The target is ribonuclease P/MRP protein subunit POP5 from Chalcidoidea.

Target sequence: MVRYKNRYITIQVSSKKEKFANKPLNLKPQAVHEAIQKKVLEMYGDYGIAAIKAGFSAKYCNAHTRIALIKIRHGPHMFLLKALPKINDVGGNHVNVKIMYIGATMKHCFIFIKNYQREKLQSMWKEMKNDNERKELEKALMTMDPAMKDLL

Starting nanobody (VHH), numbered sequentially along the chain: EVQLLESGGGLVQPGGSLRLSCAASGRTLSDYNMGWFRQAPGKGREFVATILVLIDETYYGDSVKGRFTISRDNSKNTAYLQMNSLRAEDTAVYYCAAVDRRYNAPIYPEYYAYWGQGTQVTVSS

Predicted complex (target, then binder):
Amino acid sequence: MVRYKNRYITIQVSSKKEKFANKPLNLKPQAVHEAIQKKVLEMYGDYGIAAIKAGFSAKYCNAHTRIALIKIRHGPHMFLLKALPKINDVGGNHVNVKIMYIGATMKHCFIFIKNYQREKLQSMWKEMKNDNERKELEKALMTMDPAMKDLL
Amino acid sequence: EVQLLESGGGLVQPGGSLRLSCAASGRTLSDYNMGWFRQAPGKGREFVATILVLIDETYYGDSVKGRFTISRDNSKNTAYLQMNSLRAEDTAVYYCAAVDRRYNAPIYPEYYAYWGQGTQVTVSS
Repeated sequence: MVRYKNRYITIQVSSKKEKFANKPLNLKPQAVHEAIQKKVLEMYGDYGIAAIKAGFSAKYCNAHTRIALIKIRHGPHMFLLKALPKINDVGGNHVNVKIMYIGATMKHCFIFIKNYQREKLQSMWKEMKNDNERKELEKALMTMDPAMKDLL
Repeated sequence: EVQLLESGGGLVQPGGSLRLSCAASGRTLSDYNMGWFRQAPGKGREFVATILVLIDETYYGDSVKGRFTISRDNSKNTAYLQMNSLRAEDTAVYYCAAVDRRYNAPIYPEYYAYWGQGTQVTVSS
């Protein structure tokens, strides 16, 4: 029986201020990665950092979904399951971090993200006033960051 | 906390069919990935099938692929295992299992948090 080598964790980052929680959140490319390392260091010290060192990557997909995708070795991923919900600062923003999916492959996470984005687009579509807003919304929600391919 | 109750087991001849049911209570089935496992005497638990809610995918063990079908009916809060073309080697206690729908752990029983008590399936002439 072959065990999984990696886990692929999908998270969402939202402002702690309720009126901004569903608003787009602009983050620097490395902000999520740095916030995760900081929290793991805080909770587990050098032991935690050493445990996740090999194979840890994190990429922020886009500001509208506020989704980030994390690649980590199976086993050490347990540190992140504990640490991720306790992150309260990403890139200088006060945030809540929610674990959305814990996949066994990158494909599992892409399917989840695609389904989530489709549901989000459908729910927001009814509230748009004109076709230009709908087109820009669709583009913003369905765009995948090319850097996510490097997680493979 | 979800409680799971299997039913539909019994004695069947080789080549026959059975449908197992797994009724969930306490929580809605849509919050969980459901799996079926089986245990023959003297063996460990073997993965049979799983249905993954958030990505709409199903997976099957190699020994049952093409013969067994997992499904669910959210209105009845029940998961099913349709077993066709049954063979003697399918004889086992069948367990349904559940894990949070966010966790993709289709084949490894140690990742499933909730378990039914099992139902016996016996395939014999």

Every structure and every effect on binding described here came from computation, not experiment.

## Candidate 1: I107K

With I107K in the binder, predicted binding weakened relative to the parent, meaning the best design so far. This CDR3 isoleucine had no steady contact with the target, and the lysine variant could not be placed reliably, so contacts did not explain the loss. The mutation was dropped.

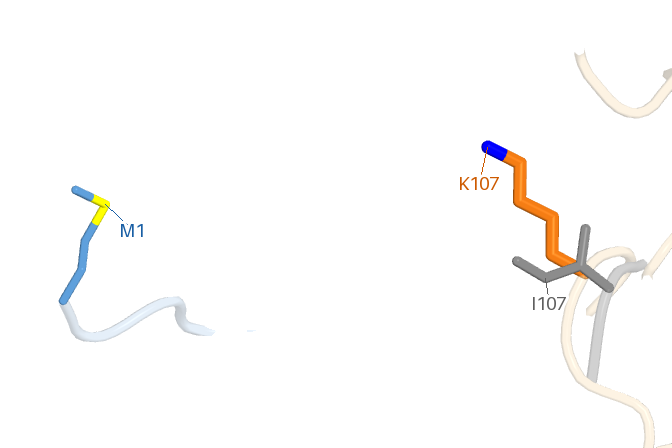
I107K near the target's M1, with the old side chain in gray, the new one in orange and target residues in blue. The close-ups each come from a single predicted structure, whose polar contacts are dashed; the text follows the consensus of the predictions, so the two can differ.

## Candidate 2: P106L

Relative to the parent, P106L greatly weakened the predicted association. The CDR3 proline had only grazed the target's Y4, and the variant's pose was uncertain. Proline restricts the backbone, so this version of the loop may have relied on its stiffness. The parent was kept.

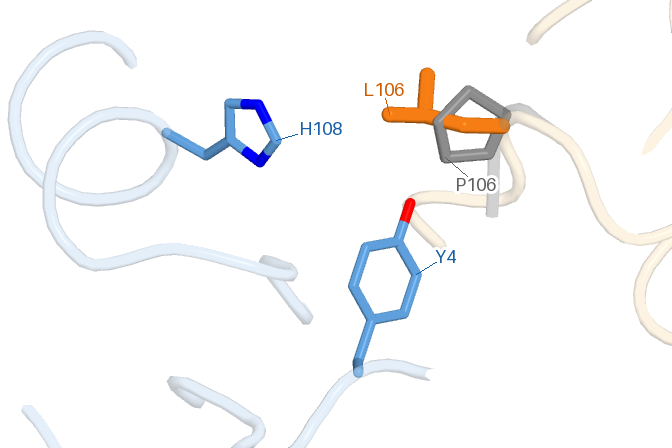
P106L overlaid on the parent's pose, near the target's Y4 and H108.

## Candidate 3: P106L + Y108W

P106L + Y108W probably impaired binding severely, going by the prediction. In CDR3, Y108 had rested against the target's M1, R3 and Y4 and hydrogen-bonded to the backbone of V2. Tryptophan is bulkier and lacks the hydroxyl, but with no trustworthy pose and P106L already costly alone, its role was unclear. Neither was kept.

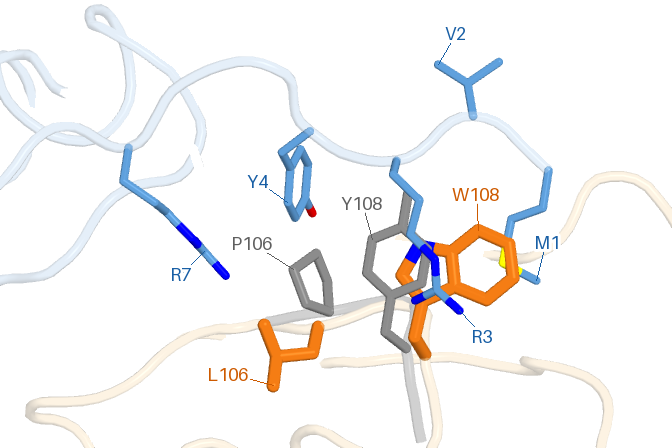
P106L + Y108W overlaid on the parent's pose, with the target's M1, V2, R3, Y4 and R7.

## Candidate 4: L54Y

In the model, L54Y made the binder far less sticky and was discarded. This CDR2 leucine had nestled against the target's Y101 and F112, with its backbone hydrogen-bonded to N115. No clear binding pose emerged for tyrosine, whose larger, rigid ring may not have fitted beside those aromatics.

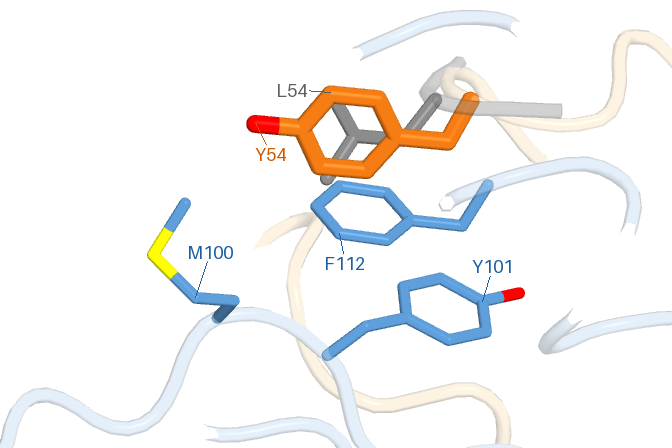
L54Y beside the target's M100, Y101 and F112.

## Candidate 5: D56E + R102K

When the binder carried D56E + R102K, its predicted affinity fell sharply. D56 in CDR2 had merely brushed the target's N115. R102 in CDR3 had done more, lying against the target's M100 and hydrogen-bonding to the backbones of I99 and I102. Both swaps preserved charge, yet the variant had no dependable pose. Their effects could not be separated, and both were dropped.

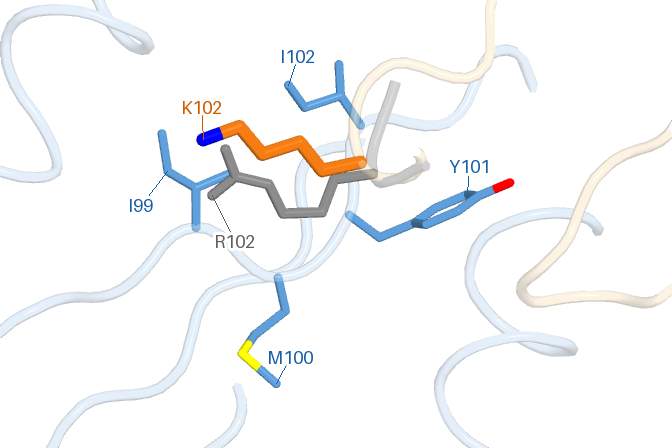
R102K overlaid on the parent's pose, along the target's I99 to I102.

## Candidate 6: Y108V

Once the binder acquired Y108V, the modelled complex was much less stable, and its arrangement uncertain. Valine is short and has no hydroxyl, so it probably could not replace tyrosine's broad contact with the target's first four residues. The starting design remained the parent.

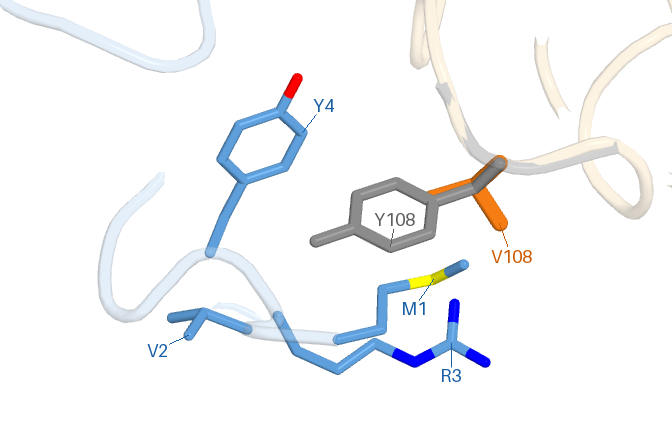
Y108V overlaid on the parent's pose, beside the target's M1 to Y4.

## Candidate 7: N104E

With N104E introduced, predicted binding improved greatly. The CDR3 glutamate kept asparagine's hydrogen bonds to the target's Y101 and H108, along with its backbone bonds to R7 and I102. It still pressed against H108, but traded packing on Y101 for packing on G103 and A104. Elsewhere, the binder's Y59 settled against the target's H108, while its E110 lost a salt bridge to R3.

Glutamate's extra reach and charged hydrogen-bond acceptors probably suited this site, which has the target's positive R7 nearby. This candidate became the parent.

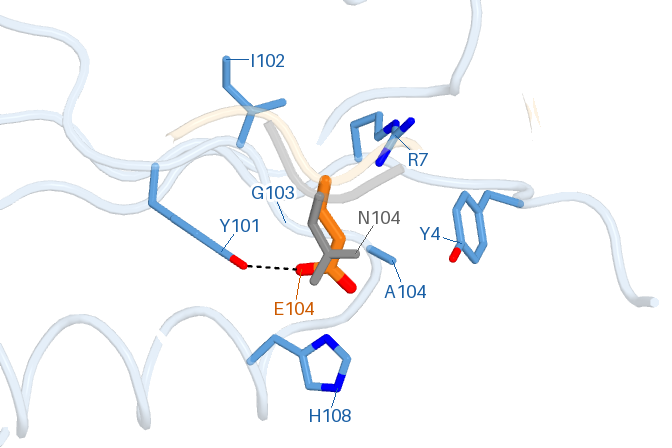
N104E among the target's R7, Y101, I102, G103, A104 and H108.

## Candidate 8: E104S

Compared with the new parent, E104S sharply weakened the computed association and left no reliable pose. Serine can form hydrogen bonds, but it was probably too short to span the target's Y101 and H108 as glutamate had. Glutamate stayed.

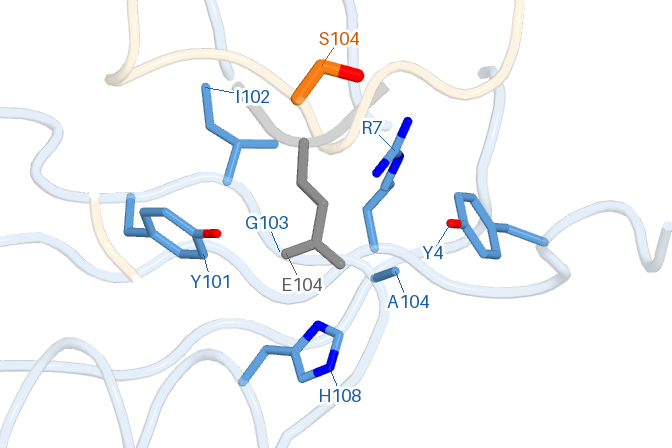
E104S overlaid on the parent's pose, near the target's R7, Y101 and H108.

## Candidate 9: R102F

R102F was predicted to impair binding and was set aside. Phenylalanine kept the backbone pairing with the target's I102 but lost the hydrogen bond to I99 and the contact with M100. The binder's I55 also came away from the target's Y101. Arginine's long, flexible chain and hydrogen-donating tip seemed a better match for this strand than a bare ring.

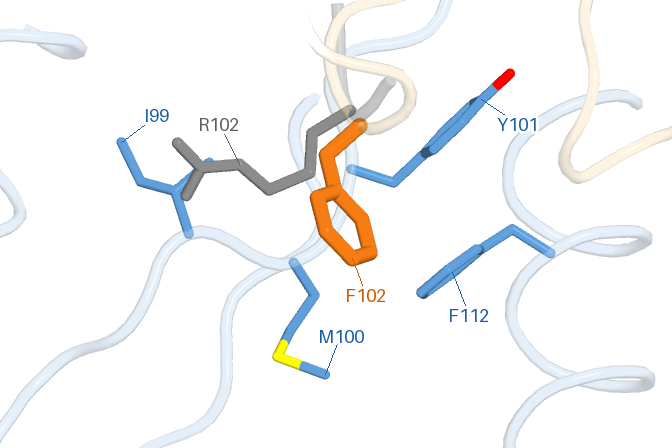
R102F with the target's I99, M100, Y101 and F112.

## Candidate 10: R102Y + A105D

R102Y + A105D rendered the modelled binder much less sticky. Tyrosine retained the contacts with the target's M100 and I102 but not the bond to I99. In CDR3, A105 had scarcely reached the target's R7, whereas aspartate formed a salt bridge with it.

The binder's Y103 also gained contact with the target's L81, but E104 lost its backbone bond to R7 and P106 left Y4. The new salt bridge apparently did not make up for these losses, and the pair was dropped.

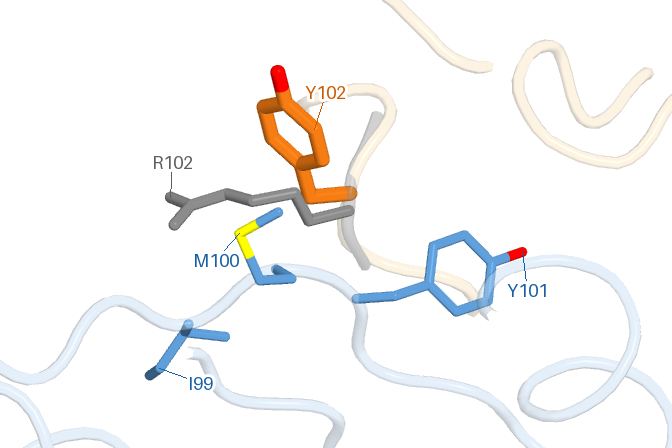
R102Y beside the target's I99, M100 and Y101.

## Candidate 11: L54S + E104N

With the binder carrying L54S + E104N, expected affinity dropped steeply and the pose became uncertain. The pair shrank the side chain facing the target's Y101 and F112 and undid the earlier gain at binder position 104. Either could have contributed, and neither was retained.

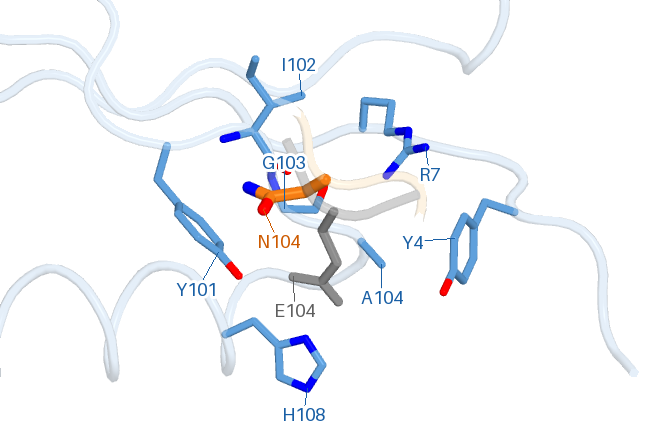
E104N overlaid on the parent's pose, near the target's R7, Y101 and H108.

## Candidate 12: L54D

After the binder acquired L54D, the complex was predicted to be less stable. Aspartate still touched the target's Y101 and F112 and kept the backbone bond to N115. The difference probably lay in chemistry, since a charged group gives up favorable contact with water to sit against aromatic rings. Leucine stayed.

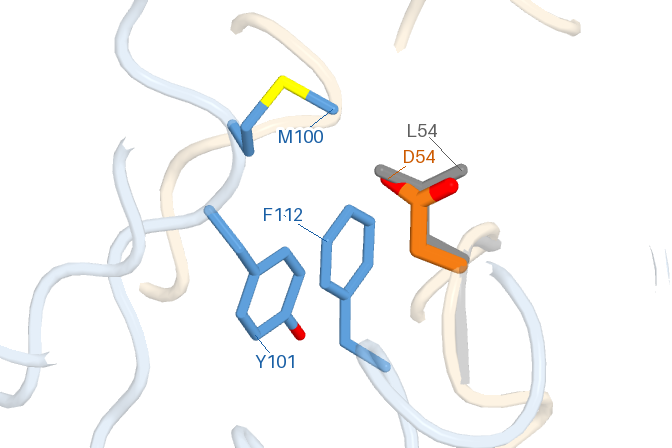
L54D beside the target's M100, Y101 and F112.

## Candidate 13: I55L + Y108R

Introducing I55L + Y108R weakened predicted binding. In CDR2, leucine touched the same target residues as isoleucine had: Y101, H108, I111 and F112. The binder's Y108 had leaned on the target's R3 in this parent, while arginine made no lasting contact, perhaps because like charges repel. That was the visible loss, though I55L could not be cleared. Both were discarded.

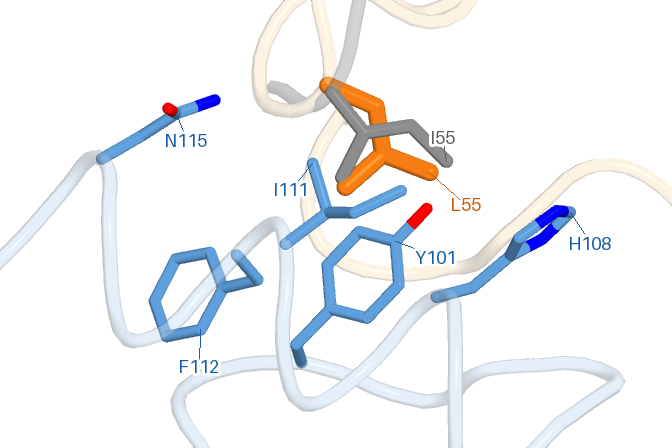
I55L among the target's Y101, H108, I111, F112 and N115.

## Candidate 14: E104N + Y111F

Against the parent, E104N + Y111F greatly weakened the modelled association and was not kept. Asparagine preserved the hydrogen bonds but packed against the target's Y101 instead of G103, A104 and H108. In CDR3, F111 lay against the target's H74 just as tyrosine had. Given candidate 7, losing glutamate was the likelier cause, although Y111F was not tested alone.

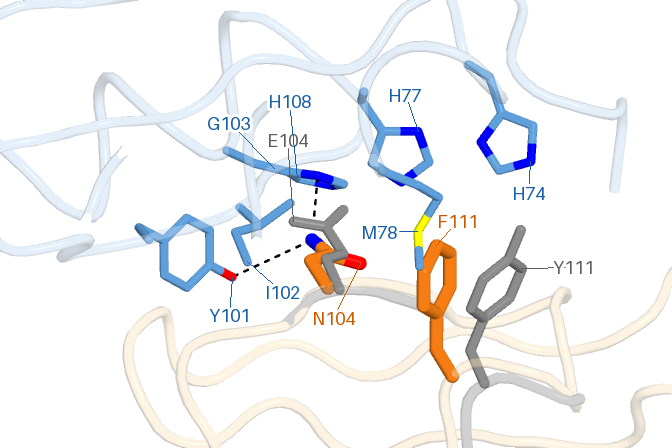
E104N + Y111F with the target's H74, H77, M78, Y101, G103 and H108.

## Candidate 15: Y59I + Y111R

Y59I + Y111R probably impaired binding badly, according to the model. Each mutation removed a ring from beside a target histidine: Y59 in CDR2 had packed against and hydrogen-bonded to H108, and Y111 had rested on H74. Those flat contacts may have mattered, but the variant had no credible pose to check. The parent stood.

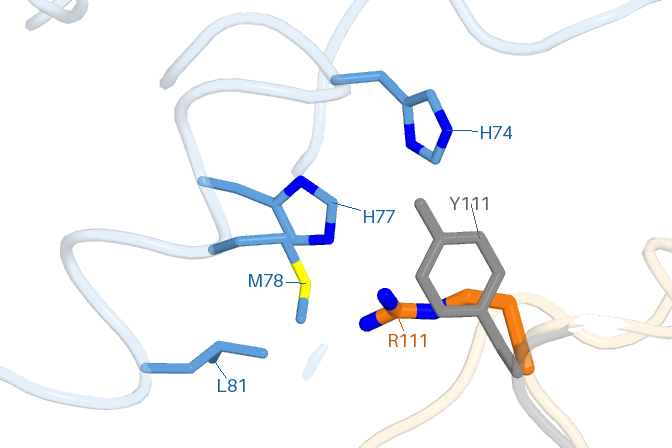
Y111R overlaid on the parent's pose, near the target's H74, H77, M78 and L81.

## Candidate 16: Y59F + P106L

In the prediction, Y59F + P106L made the binder stickier. Phenylalanine gave up the hydrogen bond to the target's H108 but still packed against it, suggesting that the ring mattered more than the hydroxyl. Leucine took over proline's contact with the target's Y4, possibly offering it more nonpolar surface.

P106L had scored very poorly in the starting design, so its effect may have depended on E104 or F59. Neither mutation could be credited alone, and both went into the new parent.

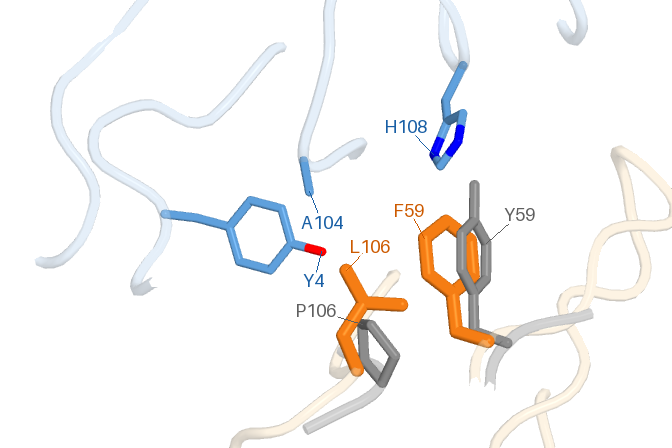
Y59F + P106L with the target's Y4, A104 and H108.

## Candidate 17: L54S

When the binder carried L54S, its computed affinity fell. Serine kept leucine's contacts with the target's Y101, F112 and N115, but the neighboring binder residue I55 lost touch with Y101. A small polar side chain probably covered this aromatic patch less well, and the mutation was dropped.

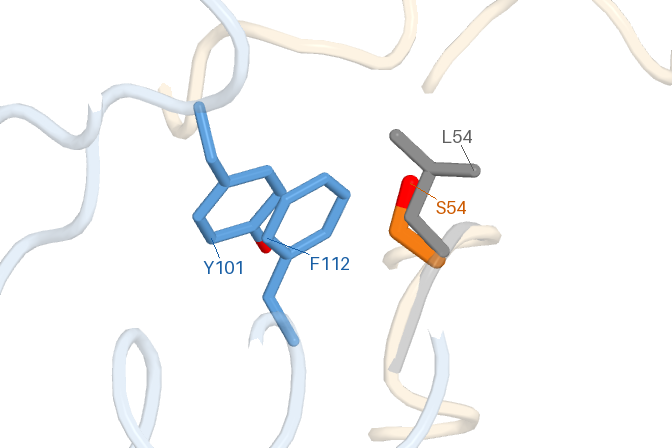
L54S beside the target's Y101 and F112.

## The final design

Candidate 16 was the best overall. It carried Y59F + N104E + P106L, had a confidently modelled interface and was predicted to bind far better than the starting design.

Final sequence: EVQLLESGGGLVQPGGSLRLSCAASGRTLSDYNMGWFRQAPGKGREFVATILVLIDETFYGDSVKGRFTISRDNSKNTAYLQMNSLRAEDTAVYYCAAVDRRYEALIYPEYYAYWGQGTQVTVSS

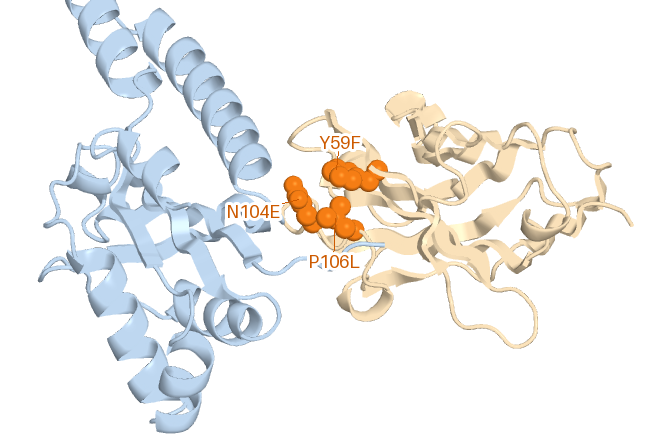
The final complex, with the target in pale blue, the binder in pale orange and side chains that differ from the start as orange spheres.

## What this target wants

The predictions favored a CDR3 paired with the target's strand through backbone bonds from binder positions 102 and 104 to I102. Glutamate at 104 was the clearest gain, hydrogen-bonding to the target's Y101 and H108 and fitting against G103 and A104. Arginine was preferred at 102, where it reached the target's I99 backbone and M100. The binder's Y103, never varied, bonded to the target's H77.

In CDR2, the models favored medium-sized hydrophobic side chains, L54 and I55, over the target's Y101 and F112, and an aromatic ring at 59 against H108. The best design also set its L106 and Y108 against the target's Y4, its Y108 and Y111 against H74, and its I107 and framework F47 against M1.

The predictions argued against bulky, small polar or acidic residues at binder position 54, shorter neutral ones at 104, phenylalanine at 102, lysine at 107 and valine at 108. Leucine at 106 was favored only alongside E104 and F59, so a mutation rejected in one parent could be worth trying again in another.